Refining an antibody against a macadamia protein

The starting design is an antibody Fv, with a heavy chain (HC) and a light chain (LC), set against a largely helical site on POLLENLESS 3-LIKE 2-like isoform X1 from Macadamia integrifolia.

Target sequence: MTHKVPVGDTPYVKAKNVQLMDKDPERAIPLFWAAINAGDRVDSALKDVAIVMKQQNRAEEAIEAIKSLRSRCSDQAQESLDNILLDLYKVPLFSFLF

Starting design: VH: QVQLQQSGAELVKPGASVKLSCKASGYTFTSHYMYWVKQRPGQGLEWIGEIDPEDGETNFNEKFKSKATLTVDKSSSTAYMQLSSLTSEDSAVYYCTRAIFFDYWGQGTLVTVSA VL: DIQMTQSPASLSVSVGETVTITCRASENIFYNLAWYQQKQGKSPQLLVYALGILEDGVPSRFSGSGSGTQYSLKINSLQSEDFGSYYCQHAGKGGTTFGGGTKLEIK

Predicted complex (target, then binder):
């Protein structure tokens, strides 16, 4: 069997390897931001960084990340991001959808 | 290699308009918003506005809404900024730059408004 | 609109010293912060983005930090090539805002 390398050396792949293979969410967060700024799977990178921040008890940071960049994502991704926002909010749902 | 190449210096009279260009290369033009930034001599940086090259949607600093018009040409990977009703206050270097955190900048275009 | 108040406006220091430049935001901006260096006659260049991530090729003597409304750029062991102007930036929804700048001069 040949030596296995993750597909591509792109910033997003690096972030996923650190998150999932190294199991190091603190190092993964900045790598997801690098992927976002490089335009590398921005929809996925924003979703992933918000989920990792939530798991690290950084809900307020995750909310601000989504709110600041949501409009840069596809319509399908915006629906997924809205569901993540619902999970992050502690108050009645309809007061935070807008 | 990402490059933003801006058009050459402009010497214009008050009341005229000017159209500046910013040609992008080395990346997929529609993958990043394009931004325009003003810098007067000896002064700081001032954001003018942004454009999504995919659909041409814009957002402006309120100060520049009536001064600047932003467009793109996807086929040539070029962004444009038109400045109208020029005054001496519009004499500055104008930069194009890309991404959320401005990782690549054009070389700047000097606009001089002189009677 | 978010206001960015940058200080100091200018600073005169010697090679080898440690410098701290600060920006205060009018509200929490979290990771929506970047720092730029501009040498005289040149375009700005990204130094630090998303609060504390160094752009490729930026020396490790630069570091960004902060939380809430208070943010800092630190330059350890200043080198001669570090003189120039520095700007913080809020990069967020509805627009972007620069700090007023800090001119770093040789003492």
């Amino acid at each position: 069997m040949t030596h296995k390398v993750p597909v591509g050396d792109t910033p997003y792949v690096k972030a996923k390897n650190v998150q999932l293979m190294d199991k190091d969410p603190e190092r993964a967060i900045p790598l997801f931001w690098a992927a976002i700024n490089a335009g590398d799977r921005v929809d996925s990178a924003l979703k992933d960084v918000a989920i990792v921040m939530k798991q690290q008890n950084r809900a307020e940071e995750a909310i601000e990340a989504i709110k600041s960049l949501r409009s840069r994502c596809s319509d399908q991704a915006q629906e997924s991001l809205d569901n993540i926002l619902l999970d992050l909010y502690k108050v009645p749902l309809f007061s935070f959808l807008f | 290699q990402v490059q933003l190449q801006q058009s050459g210096a402009e010497l214009v009279k008050p009341g005229a308009s000017v159209k500046l260009s910013c040609k992008a290369s080395g990346y997929t033009f529609t993958s990043h918003y394009m931004y325009w930034v003003k810098q007067r001599p000896g002064q700081g940086l001032e954001w003018i506005g942004e454009i999504d090259p995919e659909d041409g949607e814009t957002n402006f600093n309120e100060k520049f809404k009536s001064k600047a018009t932003l467009t793109v040409d996807k086929s040539s990977s070029t962004a444009y900024m038109q400045l109208s009703s020029l005054t001496s206050e519009d004499s500055a270097v104008y930069y194009c730059t890309r991404a959320i955190f401005f990782d690549y900048w054009g070389q700047g275009t000097l606009v001089t408004v002189s009677a | 609109d978010i206001q960015m108040t940058q200080s100091p406006a200018s600073l005169s220091v010697s090679v080898g010293e440690t410098v701290t430049i600060t920006c205060r935001a009018s509200e929490n901006i979290f990771y929506n912060l970047a720092w730029y260096q501009q040498k005289q006659g040149k375009s700005p260049q990204l130094l630090v983005y998303a609060l504390g991530i160094l752009e490729d090729g930026v020396p490790s003597r630069f570091s960004g930090s902060g939380s809430g409304t208070q943010y800092s750029l630190k330059i350890n062991s200043l080198q001669s090539e570090d003189f120039g102007s520095y700007y913080c930036q809020h990069a967020g929804k509805g627009g972007t805002t620069f700090g007023g700048g800090t001119k770093l001069e040789i003492k």

Numbering runs sequentially along each chain. HC Tyr33, Tyr35 and Glu50 gather around target Arg72, while the backbone of HC Ile100 and Phe101 hydrogen-bonds to target Asn37. LC Tyr31 lies against target Ile29, Trp33 and Met53, and LC Phe30 against target Glu60, Glu61 and Glu64. All structures and binding outcomes here are predictions, with no measurements behind them.

Problem: LC Asn32, in CDR-L1, only grazes target Trp33 and Ser68. Would LC p.Asn32Leu tighten or loosen the predicted grip?

Solution: Tighten it. Leucine packs against both residues, and LC Lys93 gains a salt bridge to target Glu64. A nonpolar side chain probably suits the neighbouring indole ring better than an amide does. This becomes the best design so far.

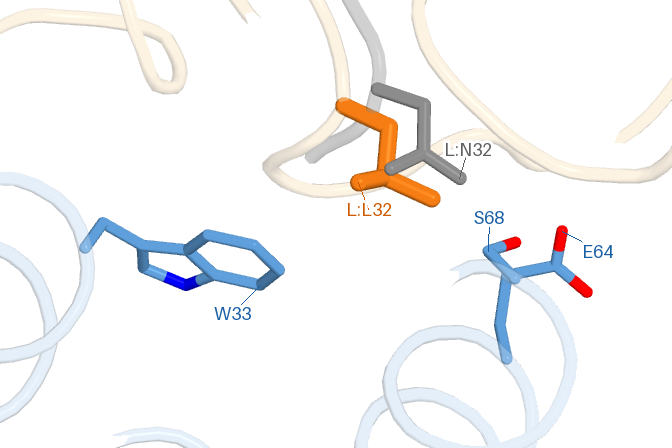
LC p.Asn32Leu beside target Trp33, Glu64 and Ser68, with the old side chain gray, the new one orange and target residues blue. The close-ups each come from a single predicted structure, whose polar contacts are dashed; only those that persist from model to model count as bonds in the text.

Problem: HC Ser31 has no steady contact, HC Tyr33 rests on target Arg72, and HC Ile100 meets target Asn37 and Leu69. What is the expected effect of HC p.Ser31Asp, p.Tyr33Trp and p.Ile100Val together?

Solution: Binding is expected to diminish. Trp33 and Val100 keep their predecessors' contacts, and Asp31 brushes target Gly39. However, HC His32 loses its hydrogen bonds to the backbone of target Asn37 and Gly39, and the LC Lys93 salt bridge goes. No single mutation can be blamed, and none is kept.

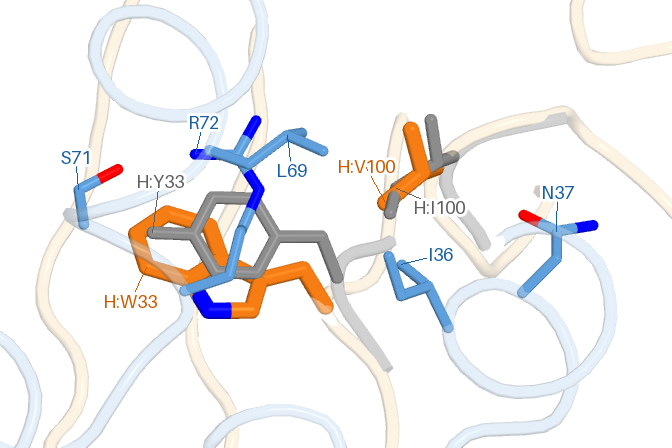
HC p.Ile100Val and p.Tyr33Trp near target Asn37, Leu69 and Arg72.

Problem: LC Tyr31 packs against target Ile29, Trp33 and Met53 and hydrogen-bonds to target Arg58, while HC Ser31 and LC Ala91 have no steady partners. Is the binder improved by HC p.Ser31Asp with LC p.Tyr31Glu and p.Ala91Val?

Solution: It appears not; predicted binding worsens. Asp31 and Val91 only skim the target, and the same HC His32 and LC Lys93 bonds disappear. LC Glu31 gives up the tyrosine's contacts and sits near the like charge of target Glu61, a plausible cause. The candidate is dropped.

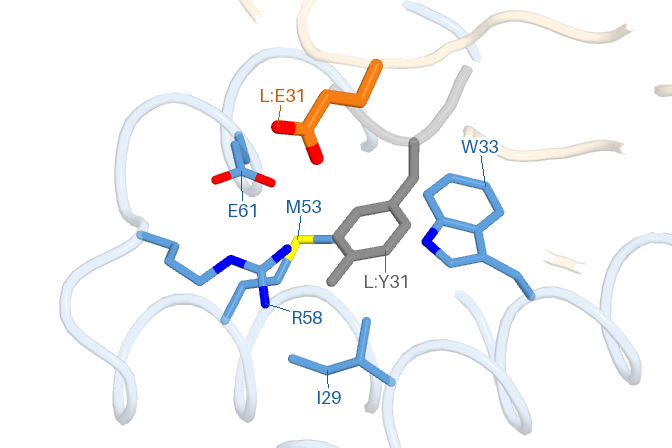
LC p.Tyr31Glu among target Ile29, Trp33, Met53, Arg58 and Glu61.

Problem: HC Tyr33 lies on target Arg72, while HC Ser31 and Glu57 hold nothing steadily. Does a candidate with HC p.Ser31Asp, p.Tyr33Trp and p.Glu57Lys retain, exceed or fall short of the binding of the best design so far?

Solution: It roughly retains it, by prediction. HC Trp33 adds a hydrogen bond to the backbone of target Arg72, and Lys57 comes within reach of target Asp75, but HC His32 again loses its hydrogen bonds. Gains and losses may cancel, and the candidate is set aside.

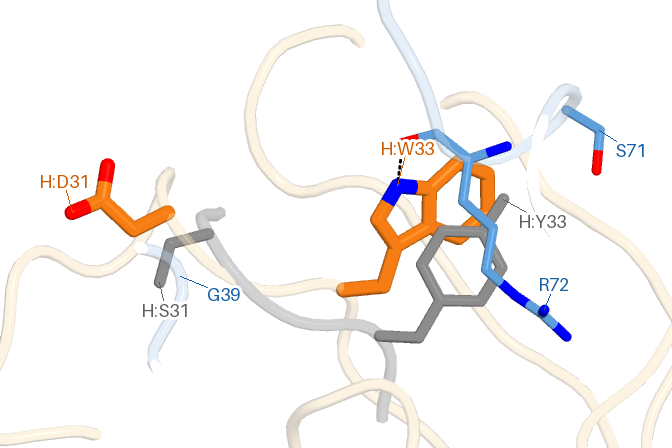
HC p.Tyr33Trp and p.Ser31Asp with target Gly39, Ser71 and Arg72.

Problem: HC Ser31, in CDR-H1, has no lasting hold on the target. Would HC p.Ser31Asp alone tighten or loosen the grip?

Solution: Neither, the prediction suggests. Aspartate finds no partner either. The HC His32 hydrogen bonds vanish, so this mutation probably explains their earlier loss, which seems to cost little in itself. Serine stays.

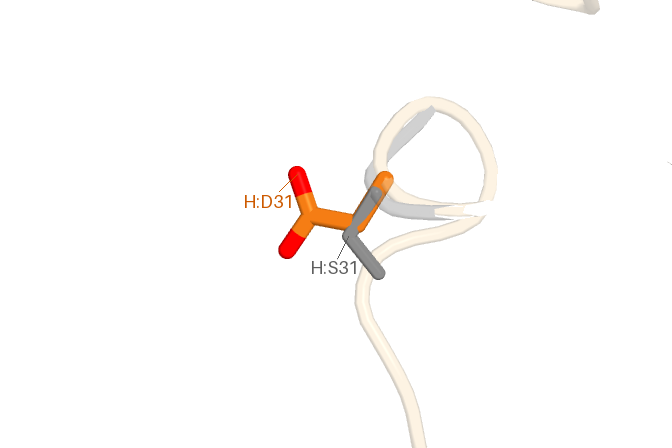
HC p.Ser31Asp, with no target residue close enough to be drawn.

Problem: HC Tyr33 contacts target Arg72, LC framework residue Tyr49 contacts target Ala34, and LC Ala50 contacts target Trp33. What should HC p.Tyr33Thr with LC p.Tyr49Lys and p.Ala50Gly do to binding?

Solution: It is expected to fall sharply, and the complex cannot be modelled reliably. Removing two rings and a methyl group probably strips away too much packing surface, though the individual costs are unknown. All three are discarded.

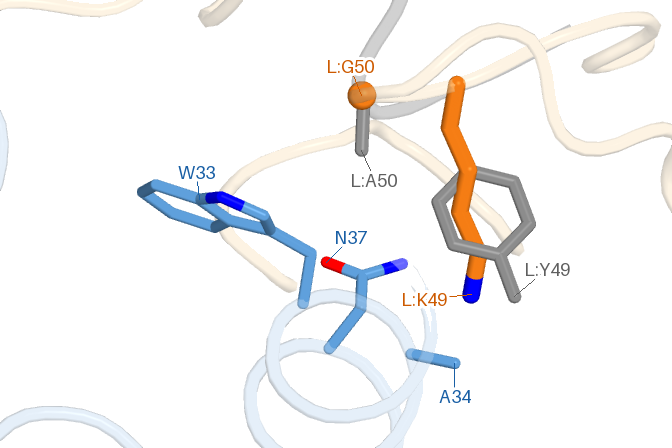
LC p.Tyr49Lys and p.Ala50Gly, laid onto the earlier pose beside target Trp33, Ala34 and Asn37.

Problem: HC Phe101 packs against target Trp33 and Asn37, LC Asn28 hydrogen-bonds to target Glu60, and LC Leu32 sits against target Trp33 and Ser68. Do HC p.Phe101Tyr, LC p.Asn28Phe and LC p.Leu32Asp improve the binder?

Solution: It appears not; predicted binding is far worse, with no dependable placement on the target. Burying aspartate where leucine helped is one likely liability, but the other mutations may contribute. None is kept.

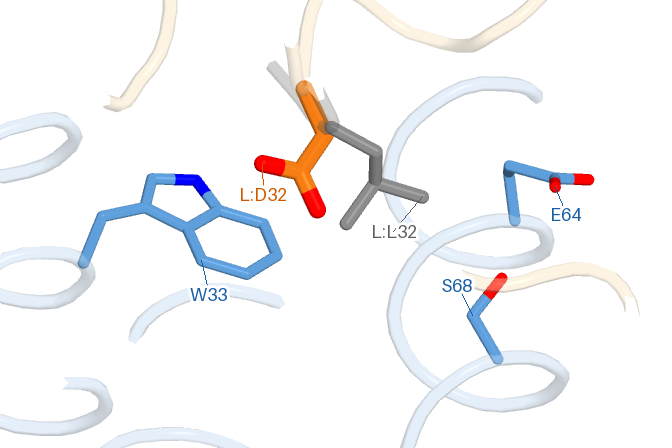
LC p.Leu32Asp, laid onto the earlier pose near target Trp33, Glu64 and Ser68.

Problem: LC Lys93 touches target Ser68 and pairs with target Glu64, close to the like charge of target Lys67. HC Tyr33 rests on target Arg72, and HC Glu57 is unengaged. Does combining HC p.Tyr33Trp, HC p.Glu57Lys and LC p.Lys93Ala retain, exceed or fall short of the best binding so far?

Solution: It is predicted to exceed it. LC Ala93 bonds backbone to backbone with target Ser68, HC Trp33 and LC Gly92 hydrogen-bond to target Arg72, and HC Lys57 approaches target Asp75. Relief from repulsion by target Lys67 may outweigh the lost salt bridge, although no mutation is tested alone. All three carry forward.

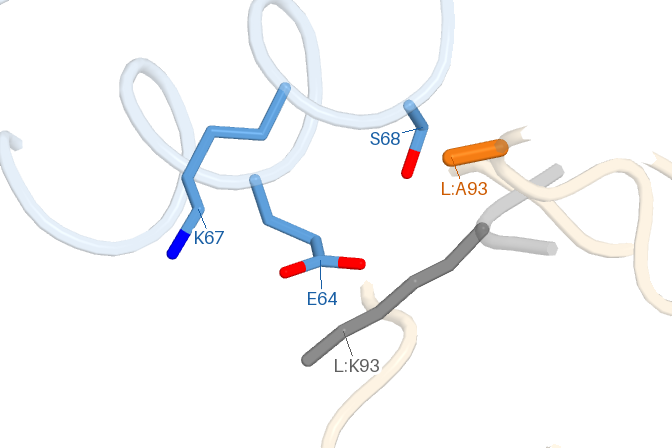
LC p.Lys93Ala beside target Glu64, Lys67 and Ser68.

Problem: LC Tyr31 still covers target Ile29, Trp33 and Met53 and bonds to target Arg58. Would LC p.Tyr31Glu by itself tighten or loosen the grip?

Solution: Loosen it greatly, by prediction. Those contacts go, as does the packing of HC Phe101 on target Trp33. Glutamate probably both leaves the nonpolar patch uncovered and repels nearby target Glu61. Tyrosine stays.

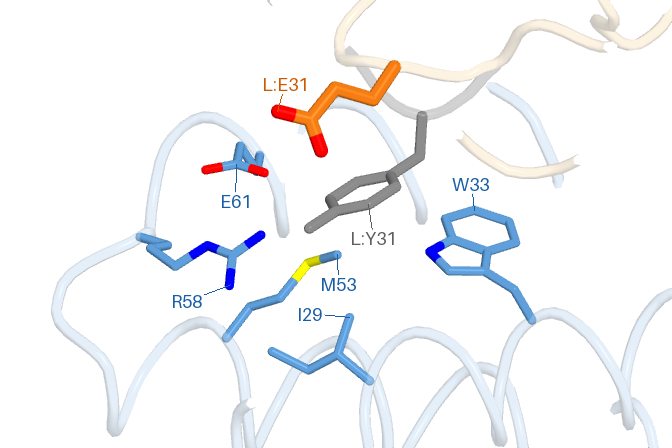
LC p.Tyr31Glu with target Ile29, Trp33, Met53, Arg58 and Glu61.

Problem: HC Asp103, in CDR-H3, makes only glancing contact with target Asn37. What is the expected effect of HC p.Asp103Gly?

Solution: Binding is expected to diminish greatly. Glycine makes no steady contact, and HC Ile100 and His32 both lose their hydrogen bonds to the target. Aspartate may hold the loop in shape, whereas glycine lets it flex. The mutation is rejected.

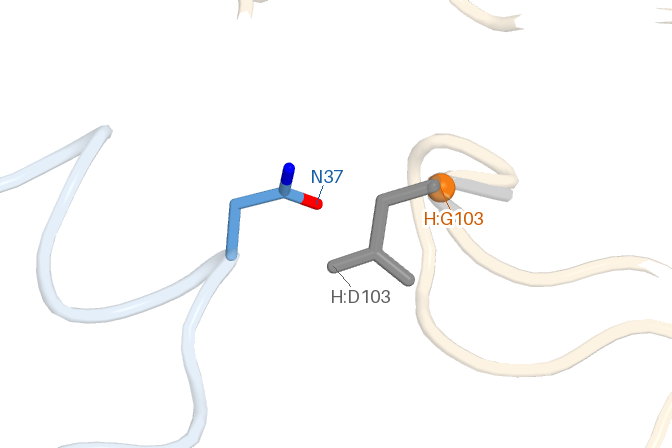
HC p.Asp103Gly near target Asn37.

Problem: HC Phe101 lies against target Trp33 and Asn37, its backbone bonded to the latter. Is the binder improved by HC p.Phe101Tyr alone?

Solution: It appears not; modelled binding is much weaker. Tyrosine keeps the same contacts, and LC Ala93 stops packing on target Ser68, which hardly explains so large a drop. Perhaps the added hydroxyl is poorly accommodated. Phenylalanine remains.

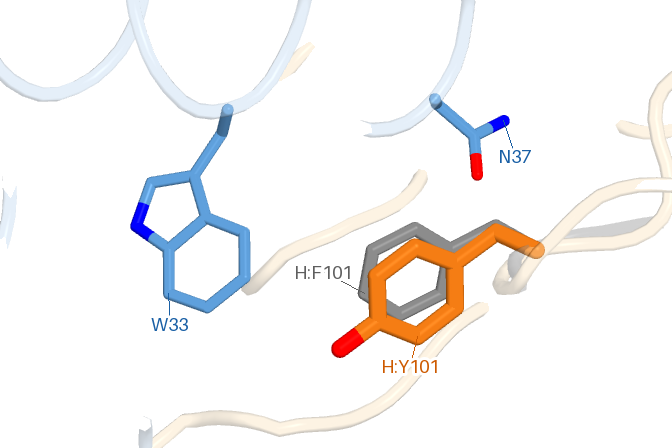
HC p.Phe101Tyr against target Trp33 and Asn37.

Problem: HC Glu50 forms a salt bridge with target Arg72, LC Tyr31 spans the nonpolar patch and target Arg58, and LC Ile53 touches target Pro30. With HC p.Glu50Thr, LC p.Tyr31Gln and LC p.Ile53Leu, does binding match, exceed or fall short of the best design so far?

Solution: It falls far short in the prediction, and the pose shifts. Leu53 reaches target Pro30 and Ala34, but Thr50 has no partner and Gln31 keeps only the bond to target Arg58. Losing the salt bridge and the ring's packing probably both hurt. The candidate is dropped.

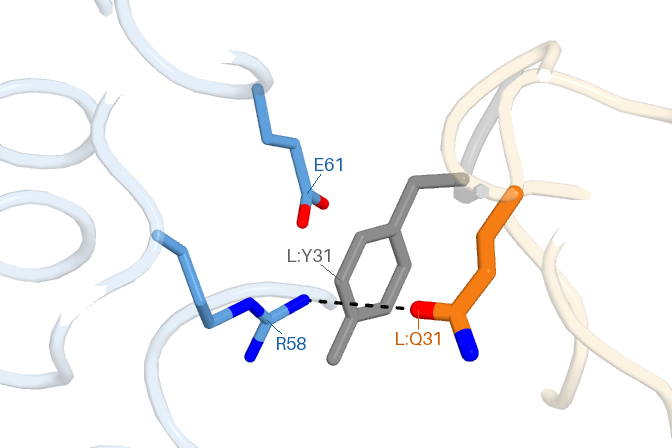
LC p.Tyr31Gln near target Arg58 and Glu61, with the old binder laid onto the new pose.

Problem: HC Ser31 brushes target Gly39, HC Ile100 meets target Asn37 and Leu69, and LC Ala93 fits against target Ser68. Would HC p.Ser31Leu, HC p.Ile100Asp and LC p.Ala93Asp tighten or loosen the grip?

Solution: Loosen it severely, by prediction; no trustworthy pose emerges. Burying a carboxylate against target Leu69 is probably costly, but the three effects cannot be separated. None is retained.

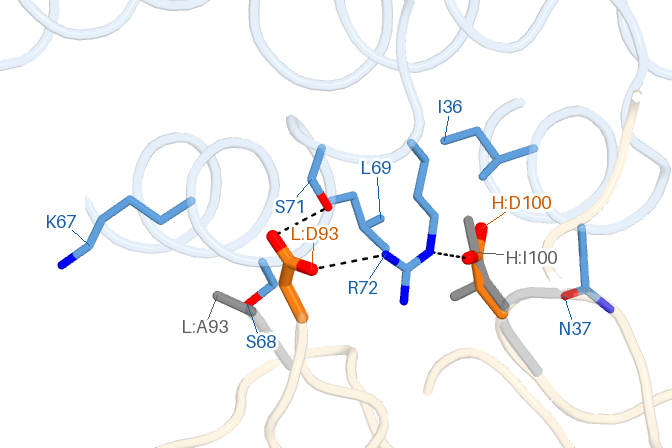
HC p.Ile100Asp and LC p.Ala93Asp near target Asn37, Ser68, Leu69 and Arg72.

Problem: LC Tyr31 touches target Ile29, Trp33 and Met53, and hydrogen-bonds to target Arg58. What is the expected effect of LC p.Tyr31Phe?

Solution: A large loss of binding is expected. Phenylalanine packs on target Trp33, Met53, Glu61 and Ala65, but loses target Ile29 and the bond to Arg58. Together with the glutamate and glutamine candidates, this suggests the position needs both ring and hydroxyl. Tyrosine is kept.

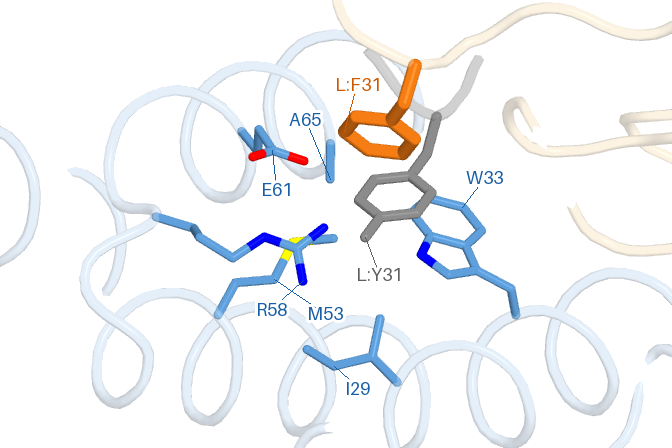
LC p.Tyr31Phe among target Ile29, Trp33, Met53, Arg58, Glu61 and Ala65.

Problem: LC Ala91, in CDR-L3, lightly touches target Ser68, Leu69 and Arg72. Is the binder improved by LC p.Ala91Val alone?

Solution: It appears so; predicted binding strengthens. Valine's own contacts stay light, but HC Ile100 now packs on target Arg72 and LC Tyr31 on target Glu61, though HC Tyr35 loses its bond to that arginine. The extra bulk may settle neighbouring loops, a benefit probably masked earlier by LC p.Tyr31Glu. Valine carries forward.

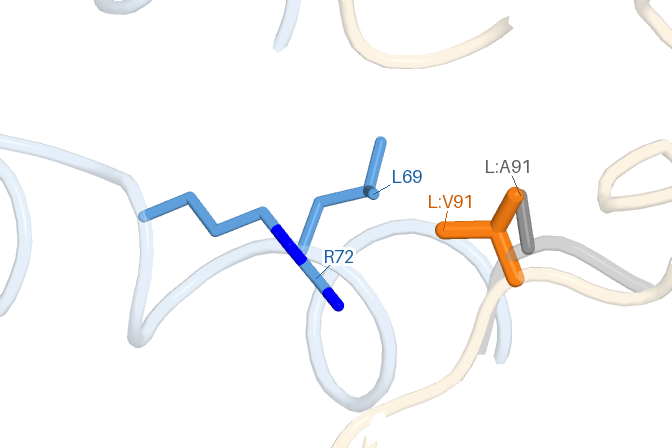
LC p.Ala91Val beside target Leu69 and Arg72.

Problem: LC Tyr49 now packs against target Ala34 and Asn37. Does LC p.Tyr49Gln retain, exceed or fall short of the best binding so far?

Solution: It is predicted to fall far short. Glutamine keeps target Asn37 but loses Ala34, and contacts of HC Ile100, LC Asn28 and LC Tyr31 also lapse. The broad ring probably braces the binder as a flexible chain cannot. Tyrosine stays.

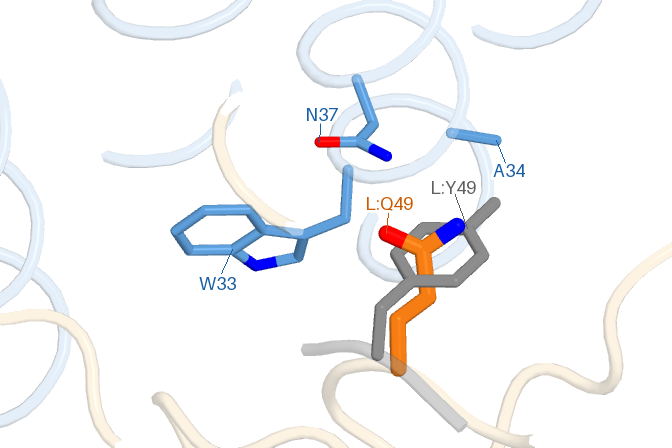
LC p.Tyr49Gln near target Trp33, Ala34 and Asn37.

Problem: HC Phe101 sets its ring against target Trp33 and Asn37. Would HC p.Phe101Ile tighten or loosen the grip?

Solution: Loosen it drastically, according to the prediction, which finds no reliable pose. Since tyrosine also fares badly, the site seems to need a flat, wholly nonpolar ring. Isoleucine is rejected.

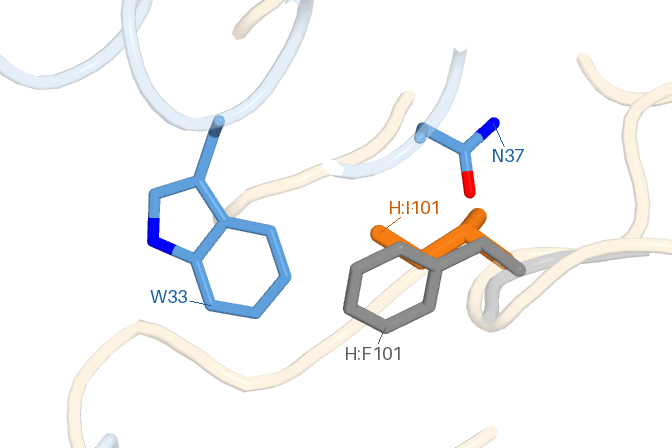
HC p.Phe101Ile beside target Trp33 and Asn37.

The best design overall carries HC p.Tyr33Trp and p.Glu57Lys with LC p.Asn32Leu, p.Ala91Val and p.Lys93Ala. It is predicted to bind far better than the start, through a confidently modelled interface in which HC Lys57 forms a salt bridge with target Asp75.

Final design: VH: QVQLQQSGAELVKPGASVKLSCKASGYTFTSHWMYWVKQRPGQGLEWIGEIDPEDGKTNFNEKFKSKATLTVDKSSSTAYMQLSSLTSEDSAVYYCTRAIFFDYWGQGTLVTVSA VL: DIQMTQSPASLSVSVGETVTITCRASENIFYLLAWYQQKQGKSPQLLVYALGILEDGVPSRFSGSGSGTQYSLKINSLQSEDFGSYYCQHVGAGGTTFGGGTKLEIK

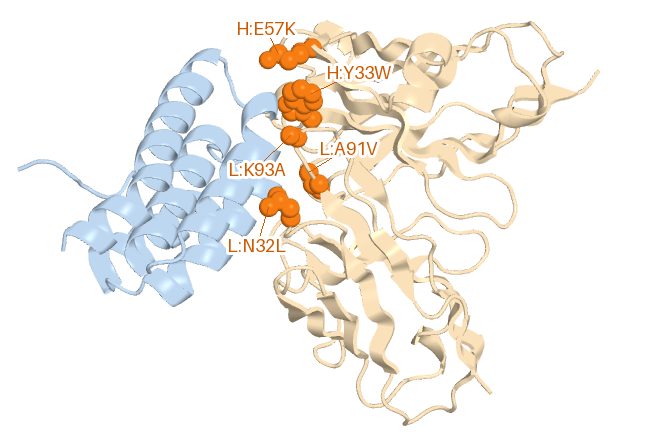
The final complex, with the target pale blue, the binder pale orange and side chains that differ from the start as orange spheres.

The predictions favor close packing around target Trp33 and its helix, with phenylalanine at HC 101, leucine at LC 32 and tyrosine at LC 49 and LC 31, the last also bonding to target Arg58. Around target Ser68, Leu69 and Arg72, they favor valine at LC 91 and keeping HC Glu50 and Ile100. HC Trp33, HC Lys57 and LC Ala93 are favored as a set. They argue against acidic side chains on the nonpolar patches, glycine in place of HC Asp103, and even conservative swaps of HC Phe101 or LC Tyr31.